A surface rich in lysine and arginine poses an awkward chemical problem, because long, charged side chains lose both water and freedom of motion when a binder covers them. The site considered here, on the Drosophila melanogaster large ribosomal subunit protein eL38, mixed such residues with polar and hydrophobic ones across helices, loops and a strand. The binder was a 123-residue nanobody. All structures and binding outcomes described here were computed, and none came from an experiment.

Target sequence: MPREIKEVKDFLNKARRSDARAVKIKKNPTNTKFKIRCSRFLYTLVVQDKEKADKIKQSLPPGLQVKEVK

Starting nanobody: QVQLVESGGGLVQPGGSLRLSCAASGFTFSKYPMTWVRQAPGKGPEWIATIFSDGSALYDDSTKGRFTISRDNAKNTLYLQMTSLKPEDTALYYCAKHGGPSGSSGGYGKGYRGPGTQVTVSS

Backbone model:
Amino acid sequence: MPREIKEVKDFLNKARRSDARAVKIKKNPTNTKFKIRCSRFLYTLVVQDKEKADKIKQSLPPGLQVKEVK
Amino acid sequence: QVQLVESGGGLVQPGGSLRLSCAASGFTFSKYPMTWVRQAPGKGPEWIATIFSDGSALYDDSTKGRFTISRDNAKNTLYLQMTSLKPEDTALYYCAKHGGPSGSSGGYGKGYRGPGTQVTVSS
């Protein structure tokens, strides 16, 4: 089961880890899901507000592979 | 070259207030998102807030309502207004420049941060 992260600060900390590989961003009608793969776990952040989600996307660290999925 | 210099830290009693400043140079300040991060001894870095070029901001929930990020693009300066300070807020506070301009995916990383300013909240 993926590990759900409830706070943006924790998600951004995972994204800054040296073992973070990629983040997948899925825009659903009612939310946006950010999934980040690290060596051991897949972490998921669910964001309801579309503008907040866009700001989180812009805050992802450089060098992290970002994929938007449908 | 990018330079970031924080100031305004110090010793304050619980319930007190401080205003941190980050003077920026070496890049087009107004085009880039800027972030405040803090790090307490023995802990990893903790994101606090990001402000974008249009003045909109994203805050961590744990400090929301007590901390306010702002920028003055004319002075190339980033601010963090802190109120209702708690001993748990004791940390080194530093600003970080994002790697790309607002609207891009260049977020903040390890390469462009200042040396930080110490905030100590104690009786």

Numbering runs sequentially along each chain and follows no antibody scheme. The starting nanobody served as the first lead, although it could not be placed on the target with confidence.

The predicted change in binding for S56D/S104L/G107N was probably a decrease. These mutations added an acid to CDR2, and a hydrophobic side chain and an amide to CDR3. Neither the variant nor its parent had a reliable pose, so no contacts could explain the result, and the starting design was kept.

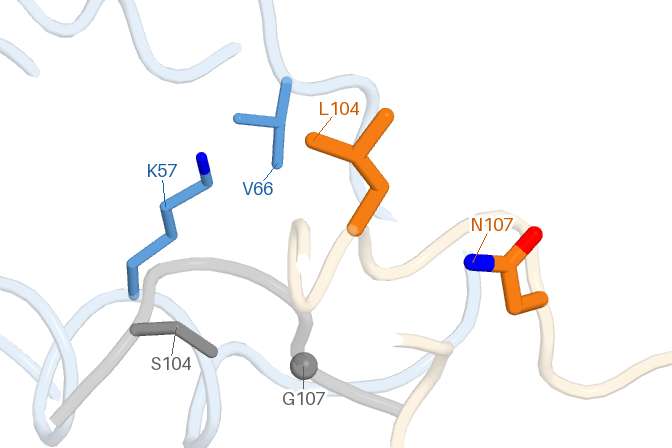
G107N and S104L near target K57 and V66, with the old binder laid onto the new pose, old side chains in gray, new ones in orange and target residues in blue. Dashes in these pictures mark polar contacts in a single prediction; the text goes by what most predictions agree on, which may be fewer bonds.

Consider L58V/S105W/Y108E, which probably worsened predicted binding. It shortened a CDR2 side chain and, in CDR3, added one aromatic ring while trading another for an acid. The binder's position remained uncertain, and the mutations were dropped.

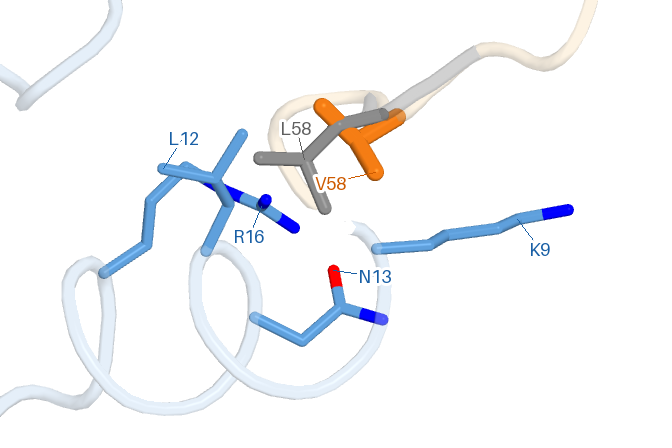
L58V near target K9, L12, N13 and R16, with the old binder laid onto the new pose.

With F52Y, the modelled hold on the target probably loosened. The mutation added only a hydroxyl to a CDR2 ring, but without a dependable pose its surroundings could not be judged. The starting design remained the current lead.

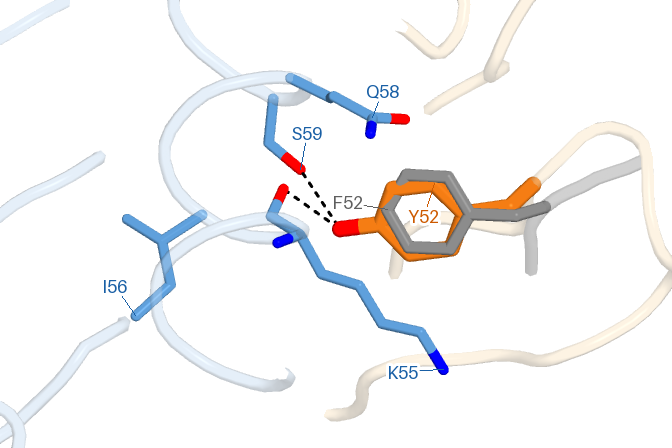
F52Y with target K55, I56, Q58 and S59.

With H98N, the binder was predicted to bind more avidly. A credible pose emerged, in which N98 of CDR3 hydrogen bonded to the backbone of target Q58. A compact, neutral amide is a natural partner for exposed main chain, which may explain the gain. This variant became the current lead.

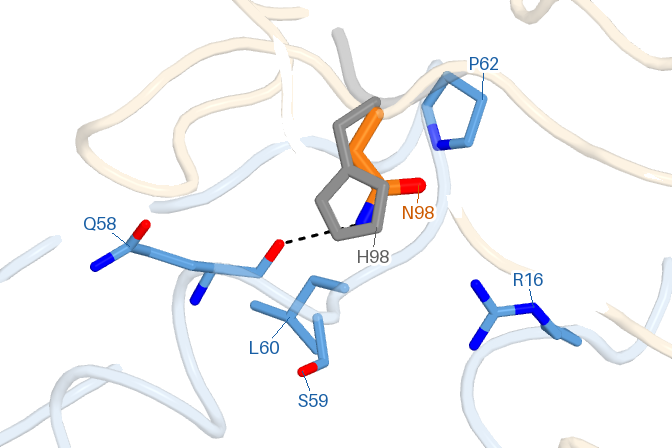
H98N near target Q58, S59, L60 and P62, with the old binder laid onto the new pose.

For N98S/G107Y/G111A, all in CDR3, the computed change in binding was essentially none. S98 lost the hydrogen bond to target Q58 and only grazed that region. Meanwhile Y107 rested against target L64, A111 met target P62, and binder G109 gained a backbone hydrogen bond with target G63. The gains may have offset the loss, and the current lead stayed as it was.

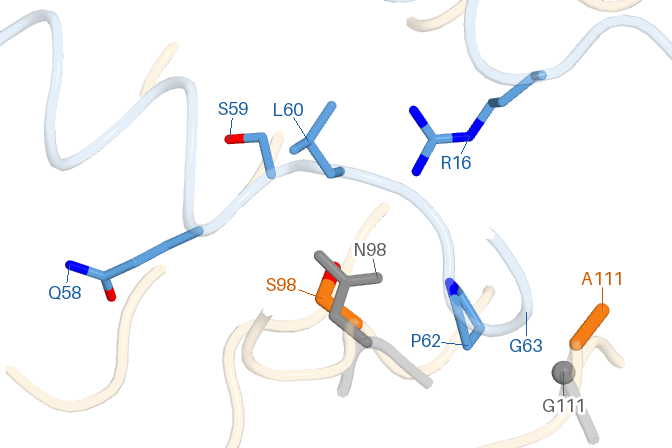
N98S and G111A with target Q58, S59, L60, P62 and G63.

Consider next K97Y/P101T/G109L, which greatly improved predicted binding. Of these CDR3 positions, 97 only brushed target P62 before and after, and 101 had no lasting contact in either form. G109 had scarcely reached target G63, whereas L109 lay against target L60, P62 and V66 and made backbone hydrogen bonds with target G63 and L64.

The pose also shifted. Binder N98 gained a bond to the backbone of target L60, G107 paired its main chain with target V66, and Y108 settled against target Q65. The leucine plausibly anchored CDR3 along the target strand, though this variant alone could not apportion credit. All three mutations were carried forward.

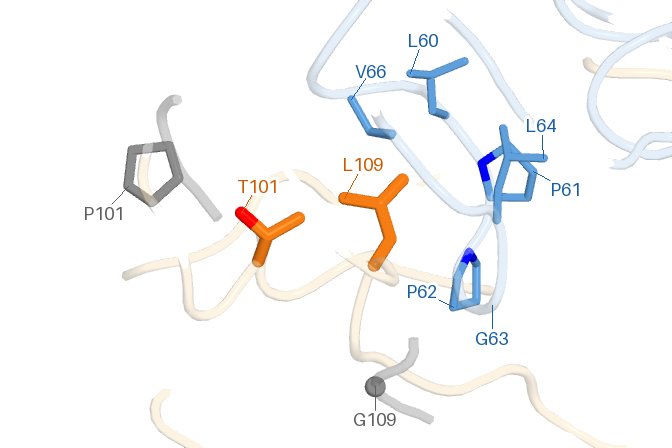
G109L and P101T near target L60, P62, G63, L64 and V66, with the old binder laid onto the new pose.

With G107Y, the predicted hold on the target loosened. Position 107 kept its backbone hydrogen bond with target V66, but the ring found no partner. Elsewhere, binder T101 gained contacts with target V66 and E68, and S105 with target K67, so the contacts did not explain the decline. Glycine may have allowed a backbone shape that tyrosine adopts less easily, and it was retained.

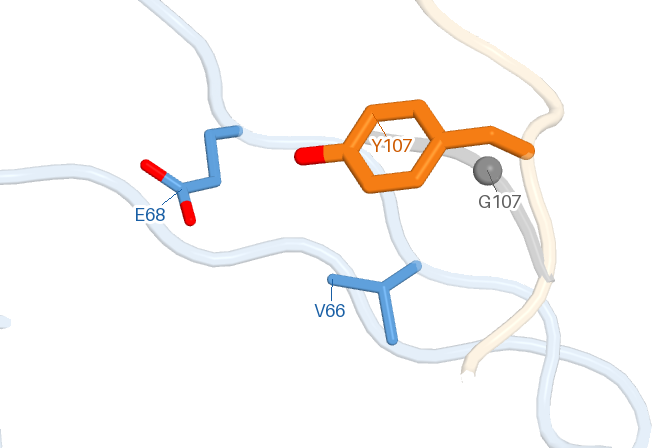
G107Y with target V66 and E68.

With T35S/G106Y/K110F, the binder was expected to bind far less avidly. The original residues had made only glancing contacts: T35 in CDR1 with target R16 and S59, and G106 and K110 in CDR3 with target V66 and P62, respectively. The variant could no longer be placed reliably. Two new rings may have disturbed CDR3, but no single mutation could be blamed, and none was kept.

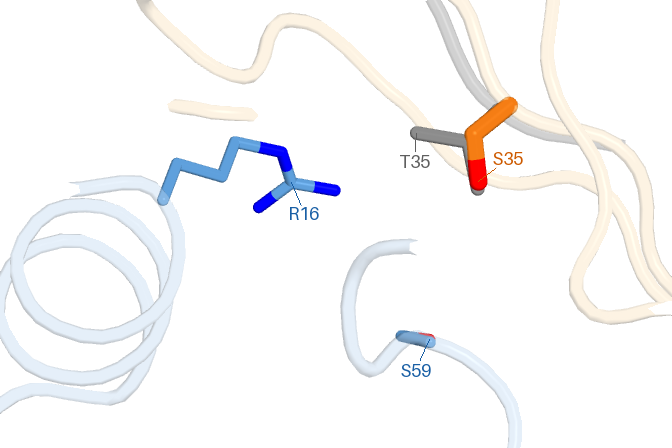
T35S with target R16 and S59.

The predicted change in binding for G106N was an increase. Where the CDR3 glycine had only skimmed target V66, the asparagine packed against target K67, and binder N98 gained a further hydrogen bond, to the backbone of target K57. A modest polar side chain can lie along a lysine while staying hydrated, and this one may have helped to seat the loop. The variant became the current lead.

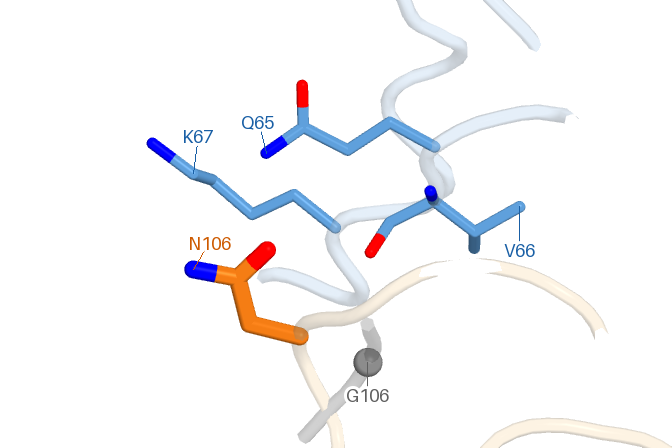
G106N with target Q65, V66 and K67.

Consider S56E, which worsened computed binding. The CDR2 serine had hydrogen bonded to target K55, and the glutamate formed a salt bridge with the same lysine. An ion pair between two flexible side chains may not have repaid the cost of desolvating and ordering them. Serine was kept.

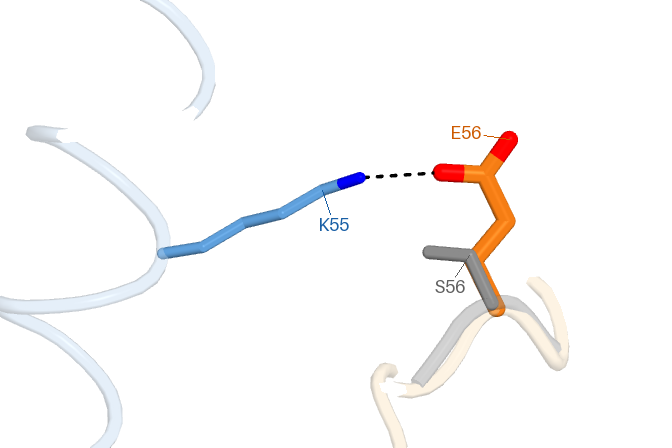
S56E with target K55.

With N98S/G107Y/L109G, the modelled hold loosened sharply. S98 touched target P62 but lacked the asparagine's bonds to the backbone of target K57, Q58 and L60. G109 lost the leucine's packing and both backbone bonds. Y107 kept the pairing with target V66 and added contacts with target G63 and Q65, while binder N106 and Y108 lost their packing. The new contacts apparently could not replace those given up, and the variant was set aside.

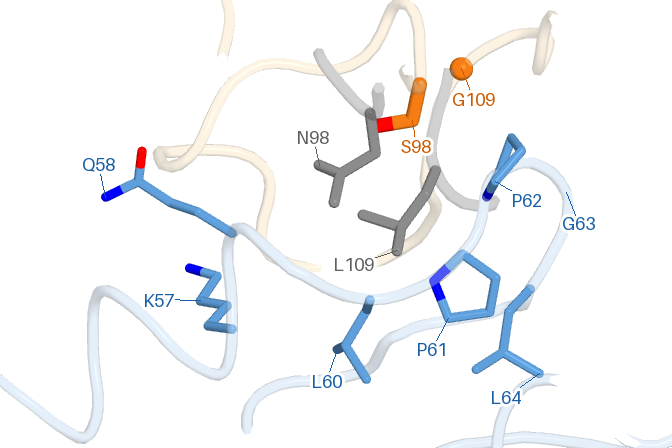
N98S and L109G with target K57, Q58, L60, P62, G63 and L64.

With L109G alone, the binder was predicted to bind far less avidly. Glycine kept the backbone bond with target G63 but lost the one with target L64, along with the packing on target L60 and V66. The effects spread: binder P33 came away from target Q58, W47 from target R16 and N98 from target K57, while binder R38 approached the like-charged target K9. This reversion isolated the value of the leucine, which seemed to steady the wider interface and stayed in the current lead.

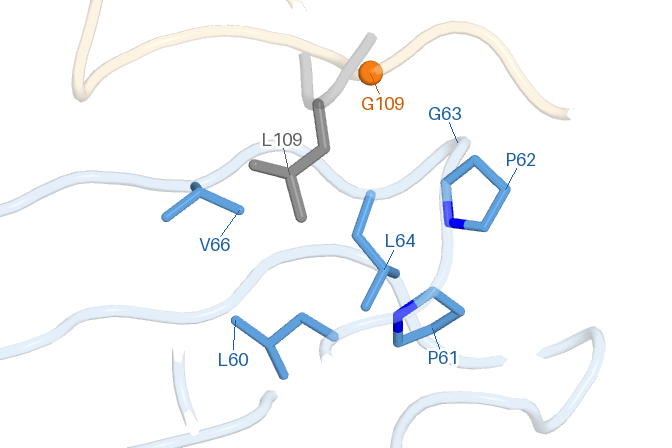
L109G with target L60, P61, P62, G63, L64 and V66.

For N98H, the computed change in binding was a decrease. Histidine kept the hydrogen bonds to the backbone of target K57, Q58 and L60 and added packing on target Q58, L60 and P62. Farther along CDR3, binder S105 lost its main-chain pairing with target E68, although other contacts formed nearby. The contacts gave no clear explanation, but the larger ring may have nudged the loop out of its best alignment. Asparagine was retained.

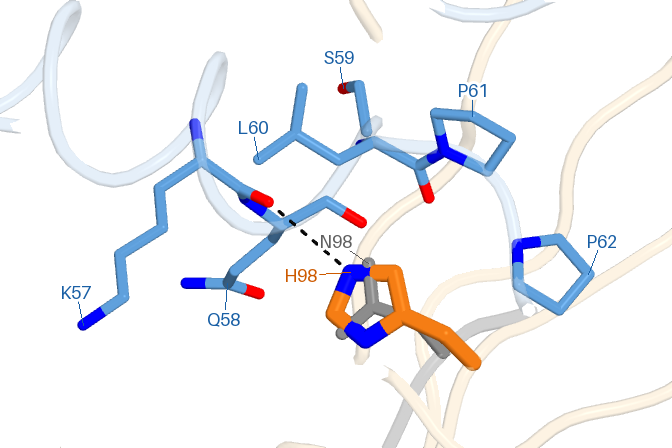
N98H with target K57, Q58, S59, L60, P61 and P62.

Consider P33Q, which greatly worsened predicted binding. The CDR1 proline had rested against target Q58, and with glutamine there was no trustworthy pose. Proline offers a compact surface and restrains the backbone, and a flexible polar side chain may have forfeited both benefits. The mutation was discarded.

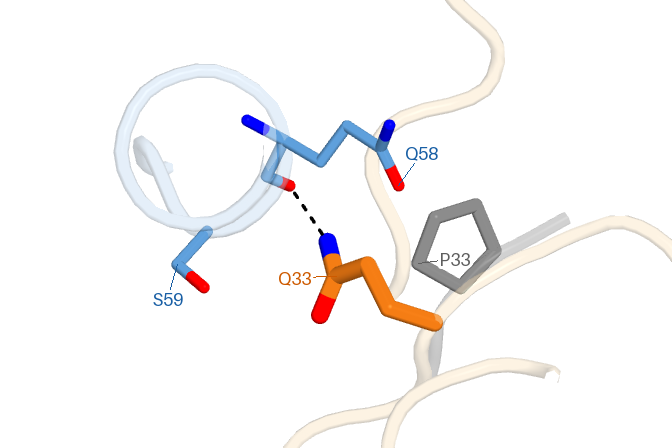
P33Q with target Q58 and S59.

The best design overall carried K97Y/H98N/P101T/G106N/G109L, all in CDR3. It was predicted to bind far better than the starting nanobody, through a confidently modelled interface.

Final sequence: QVQLVESGGGLVQPGGSLRLSCAASGFTFSKYPMTWVRQAPGKGPEWIATIFSDGSALYDDSTKGRFTISRDNAKNTLYLQMTSLKPEDTALYYCAYNGGTSGSSNGYLKGYRGPGTQVTVSS

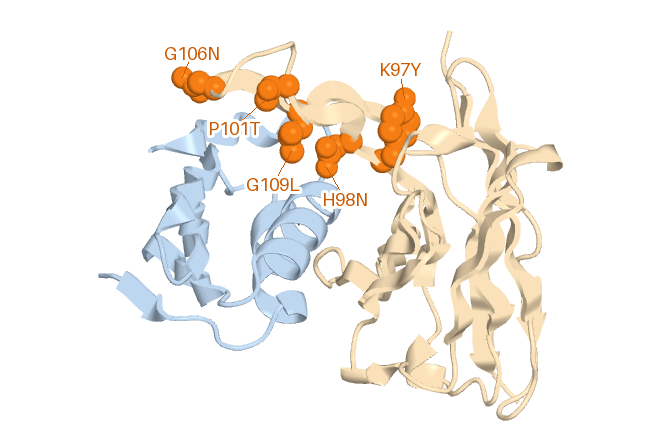
The whole final complex, with the target in pale blue, the binder in pale orange and side chains that differ from the start as orange spheres.

The predictions favored a binder that laid CDR3 along the target strand from G63 to E68, pairing with it through the backbones of binder S105, G107 and L109. They favored a hydrophobic leucine at 109 against target L60 and V66, a compact amide at 98 for the backbone of target K57, Q58 and L60, and asparagine at 106 beside target K67. Glycine was preferred to tyrosine at 107, and binder Y108 covered target Q65. Binder Y97 and T101 were never tested alone and made little or no contact.

Outside CDR3, the predictions favored keeping proline at 33 against target Q58 and serine at 56 for target K55, with binder T50 and F52 engaging the same helix. The framework also contributed, though its residues were never varied: binder E46 and D60 formed salt bridges with target K9, and binder V37, P45 and W47 gathered around target R16. The mutations to avoid, by these predictions, were those that stripped the side chain from 109, put histidine at 98, added a ring at 107, exchanged P33 for glutamine, or lengthened S56 into an acid to meet the neighboring lysine.